# Fitting an antibody to a mixed polar and nonpolar surface of a HIT domain protein

This site on a bacterial HIT domain-containing protein posed a problem of mixed chemistry. Nonpolar side chains lay among charged residues and exposed loop backbone, so a binder had to cover them without stripping water from polar groups it could not satisfy. All structures and binding outcomes described here were computed from modeled complexes, and none was measured.

Target sequence: MTEDCLFCRIVAGSVPARVAHETDTVLAFHDINPQAPTHVLVIPKAHHRAVGDLDPVTAGAVLQAAHHVAKAEGLADDGYRLVFNTGRDGGQTVFHVHCHVLGGRSMTWPPG

Starting antibody Fv: VH: QVQLVQSGGGVVQPGRSLKLSCLASGYNFDEFFMNWVKQRPGRGLEWIGRILPGNDFIHYNQDFKDRFTISRDKSKNTLYLQMNSLRPEDTAVYYCARSLYYSLGDWGQGTLVTVSS VL: DIQMTQSPSTLSASVGDRVTITCKASENVEFLLSWYQQKPGKAPKLLIYGITYLETGVPSRFSGSGSGTDFTLTISSLQPDDFATYYCGQNYGLTLTFGQGTKVEVK

This is the structural model for those sequences.
Amino acid sequence: MTEDCLFCRIVAGSVPARVAHETDTVLAFHDINPQAPTHVLVIPKAHHRAVGDLDPVTAGAVLQAAHHVAKAEGLADDGYRLVFNTGRDGGQTVFHVHCHVLGGRSMTWPPG
Amino acid sequence: QVQLVQSGGGVVQPGRSLKLSCLASGYNFDEFFMNWVKQRPGRGLEWIGRILPGNDFIHYNQDFKDRFTISRDKSKNTLYLQMNSLRPEDTAVYYCARSLYYSLGDWGQGTLVTVSS
Amino acid sequence: DIQMTQSPSTLSASVGDRVTITCKASENVEFLLSWYQQKPGKAPKLLIYGITYLETGVPSRFSGSGSGTDFTLTISSLQPDDFATYYCGQNYGLTLTFGQGTKVEVK
């Protein structure tokens, strides 16, 4: 955990966020600059830099929470997209792993 | 301890170029947006742009994009501002600053650039 | 770009006074509003981020409030160290922009 990590500060409550869902190990909150009608970030509370650093239990918890958020946002029938941006070419700008839950519009292909 | 140590300023003639440096220490340089901010004498703050040193993500204030280029050398933990075709209105103190929590949390000491004939 | 308008431009006050500085944004900036303090010859210093959150080491006499487009910095009891220029800044738009500044000076 780093004191300078934006998402660690959100978990700690020292940076504001609009919380969508919370478990003992996972926090989900709305992206401040949404790219879709639903844009929620789902993170482990523990600091891990990227998806490749997650143990299987934590990775599963993040994905299950992402699906829970998608259902709660009414996206289960029409569909949604889950995205992990990883590293430079993946466009990662916050180095605390996060899953983007995107929905409420048609998601185009190709993704980038 | 986060430190941003600036250098590269001075007095230059109009139309010349100058490159400012900002040496960063005490944190992971690649992982935080770094910013340049201009302050003319007796004036307020004007944001020039920012770069994420680990990526090629650069955002510019449009007023500066034509003549100013932000870059970095990751191996030296150094942020740069290249200023071309300098004008008298570019006379200012230039600050580098690290983004924290959507704000400019750490600041360098500032570098004075004077453009006069 | 989002325009930030501060008032007043200059404020004369005495030690112990309650000081209030306002900042108005031309568009909703959500909670992405910060306050900075600058003394002559020095770099700006972050005081408050996210409208209300004090940066580490900032005295509790400083507080921030507001929402959306209207924001206030308050110094509950002005101290000698607080005579300075104060800027608001927003980071919601594509361009980070600052208010024009408010100079707080000795009455």
């Amino acid at each position: 955990m780093t004191e300078d990590c934006l998402f660690c500060r959100i978990v700690a409550g020292s940076v504001p966020a609009r919380v969508a869902h919370e478990t003992d190990t996972v926090l989900a909150f709305h992206d401040i600059n949404p790219q879709a009608p639903t844009h929620v970030l789902v993170i482990p509370k523990a600091h891990h830099r990227a998806v490749g650093d997650l143990d299987p239990v934590t990775a599963g918890a993040v994905l299950q929470a992402a699906h829970h958020v998608a259902k709660a946002e009414g996206l289960a029938d029409d569909g949604y997209r889950l995205v992990f941006n990883t590293g430079r070419d993946g466009g990662q700008t916050v180095f605390h792993v996060h899953c983007h839950v995107l929905g409420g519009r048609s998601m185009t292909w190709p993704p980038g | 301890q986060v430190q941003l140590v600036q250098s590269g300023g001075g007095v230059v003639q109009p139309g010349r170029s100058l490159k400012l440096s900002c040496l960063a220490s005490g944190y992971n340089f690649d992982e935080f947006f770094m910013n340049w901010v201009k302050q003319r004498p007796g004036r307020g703050l004007e944001w020039i742009g920012r770069i994420l040193p680990g990526n090629d993500f650069i955002h510019y204030n449009q007023d500066f994009k034509d003549r100013f280029t932000i870059s970095r050398d990751k191996s030296k933990n150094t942020l740069y501002l290249q200023m071309n075709s300098l004008r008298p209105e570019d006379t200012a103190v230039y600050y580098c600053a690290r983004s924290l929590y959507y704000s400019l949390g750490d600041w360098g000491q500032g570098t004075l650039v004077t453009v006069s004939s | 770009d989002i325009q930030m308008t501060q008032s007043p431009s200059t404020l004369s006050a005495s030690v112990g006074d309650r000081v209030t500085i306002t900042c108005k944004a031309s568009e909703n900036v959500e909670f992405l509003l910060s306050w900075y303090q600058q003394k002559p010859g020095k770099a700006p210093k972050l005081l408050i981020y996210g409208i209300t959150y004090l940066e580490t080491g900032v005295p509790s006499r400083f507080s921030g409030s507001g929402s959306g487009t209207d924001f206030t910095l308050t110094i509950s009891s002005l101290q000698p160290d607080d005579f300075a220029t104060y800027y608001c800044g927003q980071n919601y738009g594509l361009t980070l922009t600052f208010g024009q500044g408010t100079k707080v000076e000795v009455k």

Residues are numbered sequentially along each chain. Antibody residues are marked heavy-chain or light-chain, and unmarked residues belong to the target. Each variant was made from, and compared with, the best design so far.

## The Thr93 loop and the Pro16–Ile32 patch

The binder bearing heavy-chain F57Y + light-chain F31I + light-chain Y92F was predicted to stick far worse than the starting design. Heavy-chain Phe57 had rested on Gly91 and Thr93, light-chain Phe31 on Pro16 and Ile32, and light-chain Tyr92 on Ile32. The variant could not be placed reliably, so the responsible swap remained unknown.

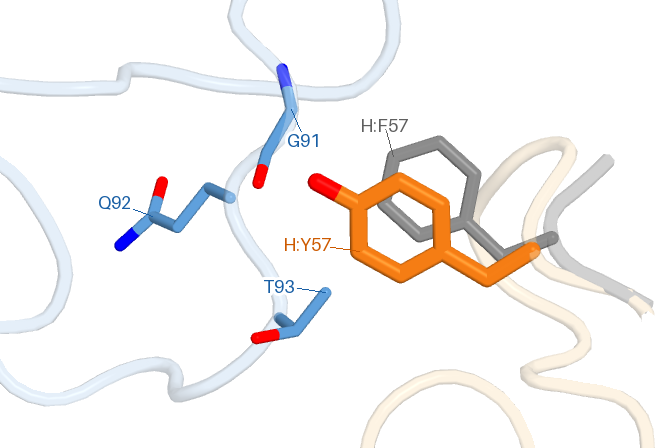
Heavy-chain F57Y is overlaid on the earlier pose near Gly91, Gln92 and Thr93, with the old side chain gray, the new one orange and target residues blue. In every panel, a dashed line is a polar contact in that particular model; the text counts only contacts that most of the models share.

Incorporating light-chain L32P + Y53D was predicted to reduce affinity sharply. Light-chain Leu32 had touched Ile32, and light-chain Tyr53 had covered Ser14 and Pro16. No dependable complex emerged, but proline may have distorted CDR-L1, and aspartate would cover Pro16 poorly.

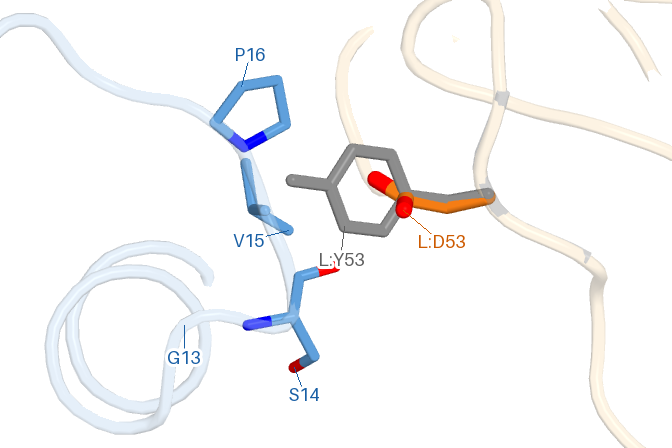
Light-chain Y53D is overlaid on the earlier pose beside Gly13 through Pro16.

For heavy-chain D30E + F57R + R98N, the computed effect was strongly unfavorable. Heavy-chain Asp30 had only grazed Phe95, whereas the other swaps removed the ring against Gly91 and Thr93 and the arginine paired with Asp4. Losing that salt bridge was a plausible cost, although the new binding mode was uncertain.

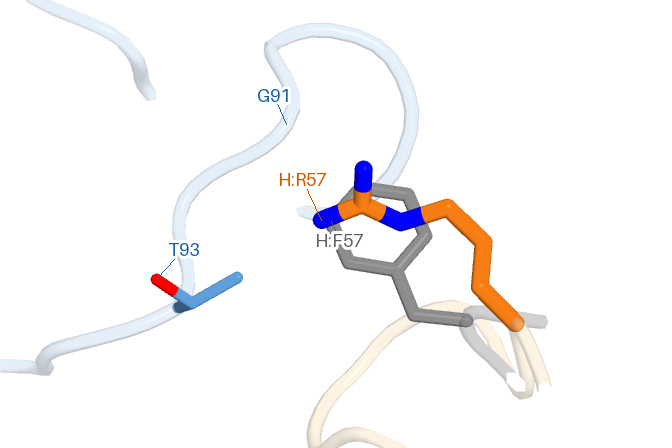
Heavy-chain F57R is superimposed on the earlier pose near Gly91 and Thr93.

The predicted consequence of heavy-chain F32E + D56W + F57Y was greatly weakened binding. Heavy-chain Phe32 had lain against Asp4, which could repel a glutamate. The other swaps added bulk near Arg88 and a hydroxyl near Gly91 and Thr93, and no reliable structure distinguished these explanations.

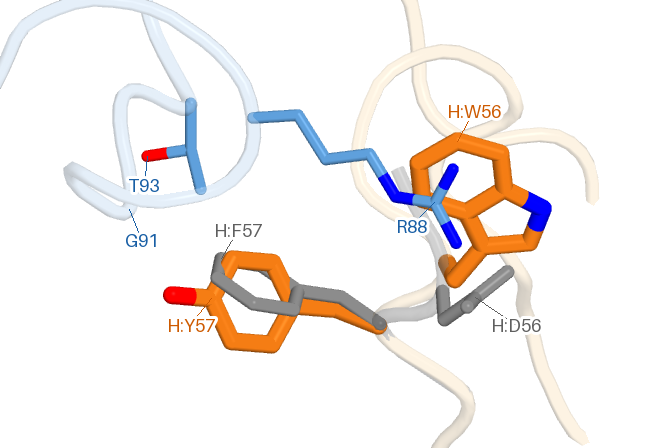
Heavy-chain D56W + F57Y is overlaid on the earlier pose near Arg88, Gly91 and Thr93.

## The rim around Arg49 and Arg88

The binder bearing heavy-chain N28W + F33Q was expected to hold the target far less well. Heavy-chain Asn28 had only brushed Arg49, as heavy-chain Phe33 had Thr93. Such slight contacts did not explain the loss, and the variant's placement was unresolved.

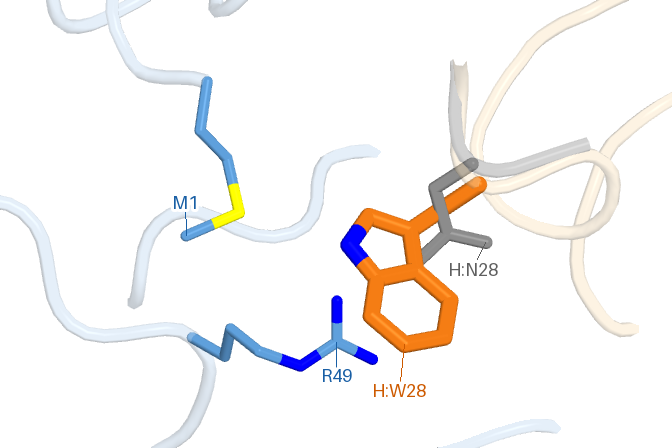
Heavy-chain N28W is shown with Met1 and Arg49.

Incorporating heavy-chain F33N + N55L lowered predicted affinity steeply. The swaps removed the ring near Thr93 and an amide that had leaned on Arg88 and hydrogen-bonded to the Gln92 backbone. New contacts could not be assigned. Both variants with a polar replacement for heavy-chain Phe33 fared badly, suggesting a supporting role for that ring, though it was never changed alone.

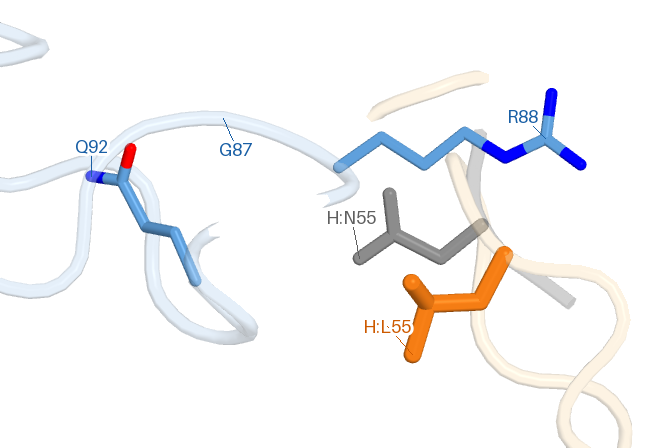
Heavy-chain N55L is superimposed on the earlier pose near Gly87, Arg88 and Gln92.

For heavy-chain E31D + heavy-chain D56E + light-chain F31M, the modeled effect was highly unfavorable, with no trustworthy placement. Heavy-chain Glu31 had formed a salt bridge with Arg49 and touched Phe95, and the shorter aspartate may not have reached as well. The variant also lost the ring over Pro16 and Ile32 and lengthened an acid near Arg88.

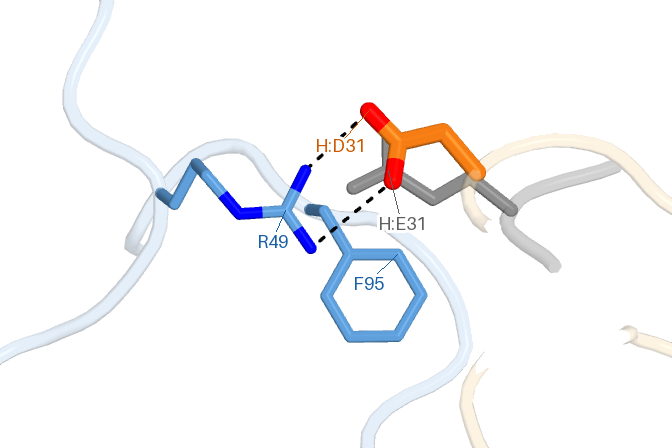
Heavy-chain E31D is shown with Arg49 and Phe95.

## The N-terminal helix

The predicted consequence of heavy-chain Y101F was strengthened binding. This CDR-H3 tyrosine had contacted Asp4, Arg9 and Val15 and hydrogen-bonded to Arg9 and the Glu3 backbone. Phenylalanine gave up the hydrogen bonds, kept the packing and also reached Leu6. The bonds may not have repaid the cost of taking the hydroxyl out of water. This variant replaced the starting design as the best so far.

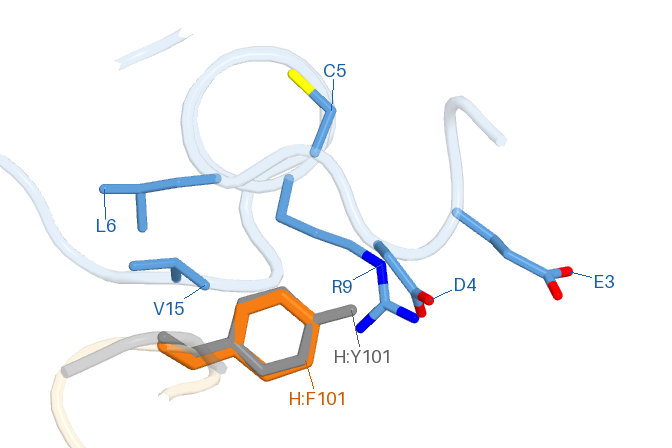
Heavy-chain Y101F is shown among Glu3, Asp4, Leu6, Arg9 and Val15.

## The Gly87–Phe95 and Gly13–Pro16 segments

The binder bearing heavy-chain G54F + light-chain F31Y + light-chain Y53F was predicted to stick far worse than the best design so far. It placed a ring where glycine had scarcely met Arg88, added a hydroxyl near Pro16 and Ile32, and removed another near Ser14. Its binding mode was too uncertain to interpret.

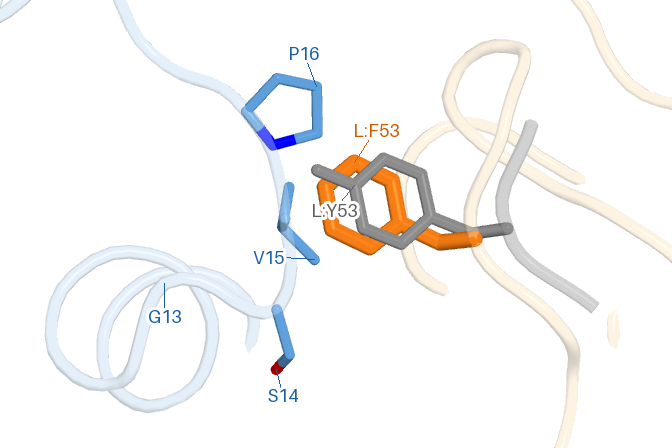
Light-chain Y53F is shown beside Gly13 through Pro16.

Incorporating heavy-chain G54F alone was also predicted to reduce affinity greatly, again without a reliable complex. Glycine takes little room and permits unusual backbone angles, so phenylalanine may have crowded or strained this version of CDR-H2 beside Arg88.

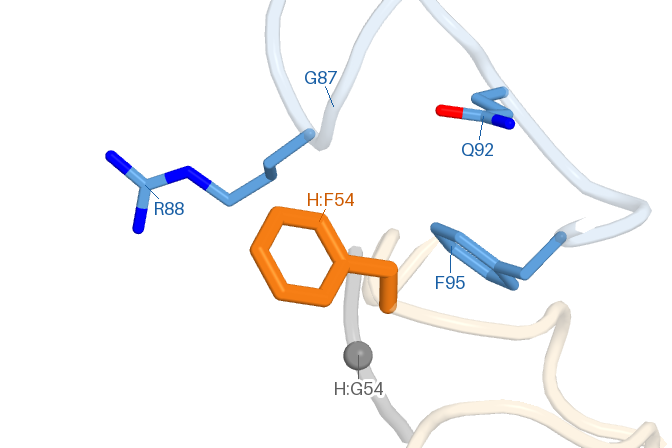
Heavy-chain G54F is shown with Gly87, Arg88, Gln92 and Phe95.

For light-chain Y53R, the computed effect was strongly unfavorable. A flexible cation replaced the ring over Ser14 and Pro16, and its contacts could not be established. Together with the earlier aspartate variant, this suggested that charge suited the patch poorly.

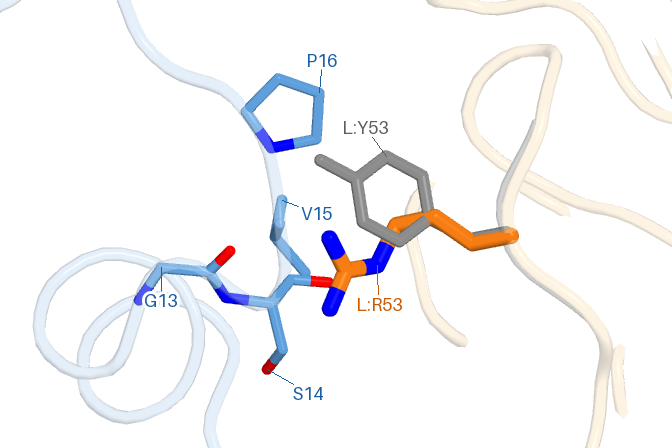
Light-chain Y53R is overlaid on the earlier pose beside Gly13 through Pro16.

The modeled consequence of heavy-chain N55L alone was weakened binding. Leucine stayed against Arg88 and reached Gly91 but lost the hydrogen bond to the Gln92 backbone, while heavy-chain Phe57 lost contact with Thr93. The new packing apparently did not offset these losses.

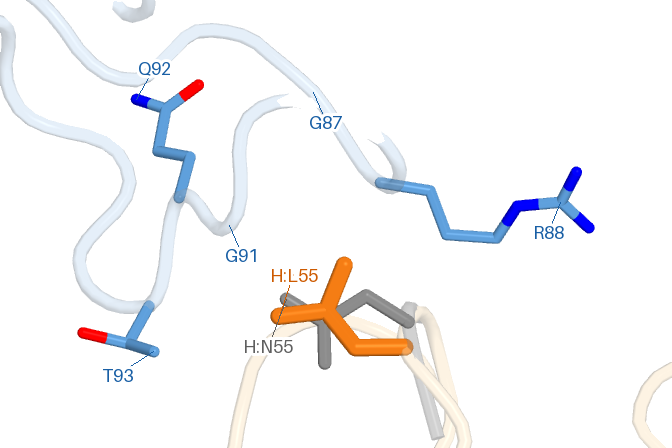
Heavy-chain N55L is shown with Arg88, Gly91, Gln92 and Thr93.

The binder bearing heavy-chain G54F + heavy-chain N55L + light-chain F31Y was predicted to stick better, and all three swaps were carried forward. Heavy-chain Phe54 now lay against Gly87, Arg88 and Phe95, with heavy-chain Leu55 against Arg88 and Gly91. Light-chain Tyr31 still covered Pro16 and Ile32 and added a hydrogen bond to the Pro16 backbone. The Gln92 hydrogen bond and the contact of heavy-chain Phe57 with Thr93 were again lost.

Each heavy-chain swap had been harmful alone, so the gain depended on context. Leucine may have let the loop accommodate the neighboring ring, although the light-chain contribution was not isolated.

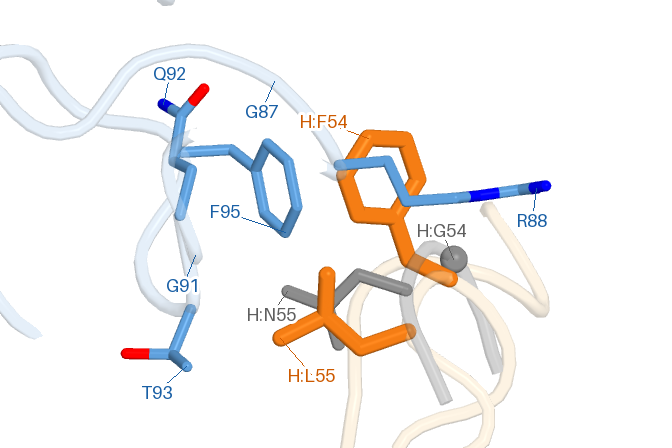
Heavy-chain G54F + N55L is shown with Gly87, Arg88, Gly91, Gln92 and Phe95.

Incorporating heavy-chain F57L + light-chain Y53F was expected to boost affinity, and both swaps were kept. Heavy-chain position 57 made no persistent target contact before or after. Light-chain Phe53 retained Ser14 and Pro16 and extended to Gly13 and Val15. A closer fit without the hydroxyl was plausible, but either swap could have contributed.

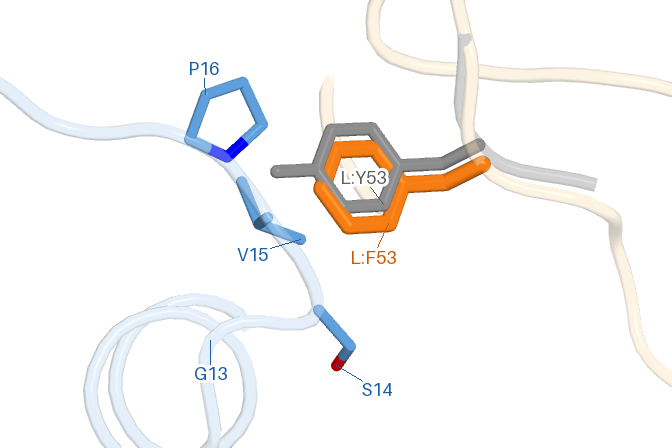
Light-chain Y53F is shown with Gly13, Ser14, Val15 and Pro16.

## The surface around Leu6, Val15 and Ile32

For the reversion heavy-chain F101Y, the predicted effect was unfavorable. The hydrogen bonds to Arg9 and the Glu3 backbone returned, and heavy-chain Tyr102 gained Ile32, but heavy-chain Leu100 lost Asp4. Tyrosine also touched Leu6 this time, so the preference for phenylalanine more likely reflected a cost of the hydroxyl than access to Leu6.

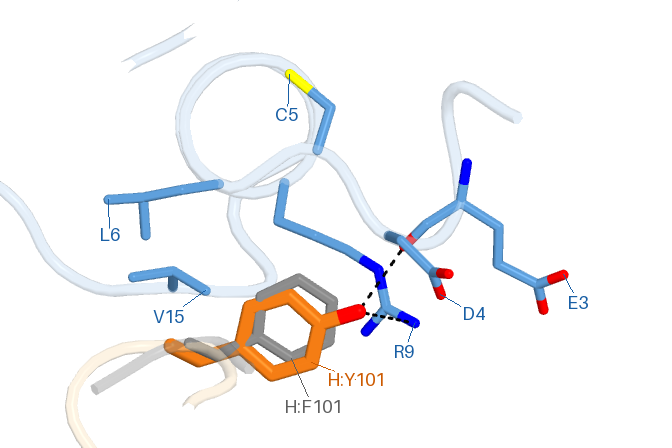
Heavy-chain F101Y is shown among Glu3, Asp4, Leu6, Arg9 and Val15.

The computed consequence of heavy-chain Y102F + light-chain F53Q was roughly preserved binding. Heavy-chain Phe102 kept Leu6 and traded Val15 for Ile32, while light-chain Gln53 retained only Ser14 of the Gly13–Pro16 stretch. The swaps may each have been neutral or may have offset one another, and neither was kept.

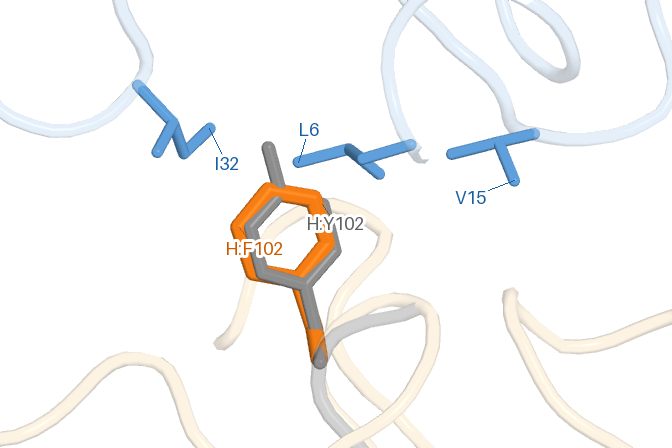
Heavy-chain Y102F is shown with Leu6, Val15 and Ile32.

The binder bearing heavy-chain L52F + light-chain L32T + light-chain Y49F was predicted to hold the target better, and the swaps were retained. Heavy-chain Phe52 kept Thr93 and added Phe95, and light-chain Thr32 settled against Ile32, which leucine had by then only grazed. In the framework, light-chain Phe49 lost hydrogen bonds to Arg9 and the Ser14 backbone, along with most of its Val15 contact. Elsewhere, heavy-chain Tyr102 gained Ile32 and the light-chain Gly93 backbone hydrogen-bonded to Asn33. The gains apparently outweighed the losses, though no single swap could be credited.

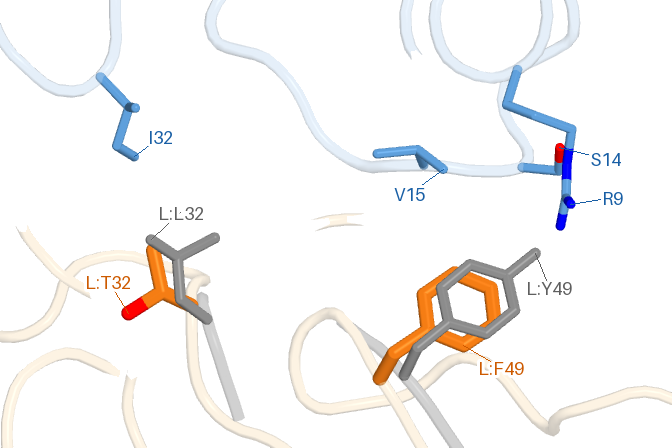
Light-chain L32T + Y49F is shown with Arg9, Ser14, Val15 and Ile32.

## The whole interface

This last variant was the best overall and was predicted to bind far better than the start. It carried heavy-chain L52F + G54F + N55L + F57L + Y101F and light-chain F31Y + L32T + Y49F + Y53F.

Final antibody Fv: VH: QVQLVQSGGGVVQPGRSLKLSCLASGYNFDEFFMNWVKQRPGRGLEWIGRIFPFLDLIHYNQDFKDRFTISRDKSKNTLYLQMNSLRPEDTAVYYCARSLFYSLGDWGQGTLVTVSS VL: DIQMTQSPSTLSASVGDRVTITCKASENVEYTLSWYQQKPGKAPKLLIFGITFLETGVPSRFSGSGSGTDFTLTISSLQPDDFATYYCGQNYGLTLTFGQGTKVEVK

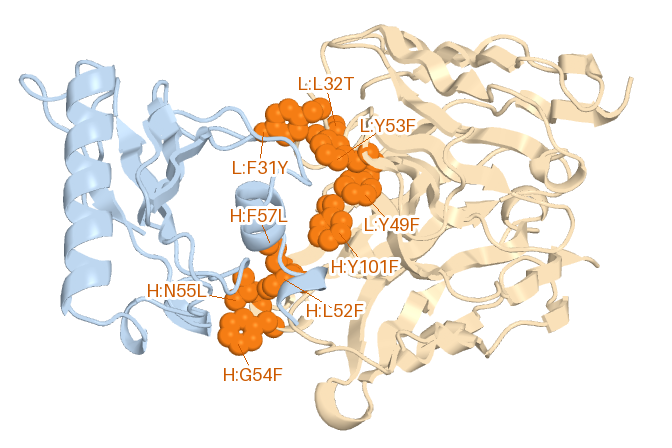
The final complex is shown with the target pale blue, the binder pale orange and side chains that differ from the start as orange spheres.

The predictions favored broad nonpolar coverage flanked by salt bridges, from heavy-chain Glu31 to Arg49 and from heavy-chain Arg98 to Asp4. The clearest preference was for phenylalanine over tyrosine at heavy-chain position 101, against the N-terminal helix. Heavy-chain Phe52, Phe54 and Leu55 covered the Gly87–Phe95 segment. Light-chain Tyr31, Thr32 and Tyr92 joined heavy-chain Tyr102 around Ile32. Light-chain position 53 favored an uncharged side chain, with phenylalanine covering Gly13–Pro16 most fully.

The predictions disfavored charge at light-chain position 53, and heavy-chain G54F or N55L introduced alone. Less directly, combined swaps argued against disturbing the salt bridges, making heavy-chain Phe32 or Phe33 polar, or putting proline at light-chain position 32. On this surface, close packing often appeared to count for more than an extra hydrogen bond.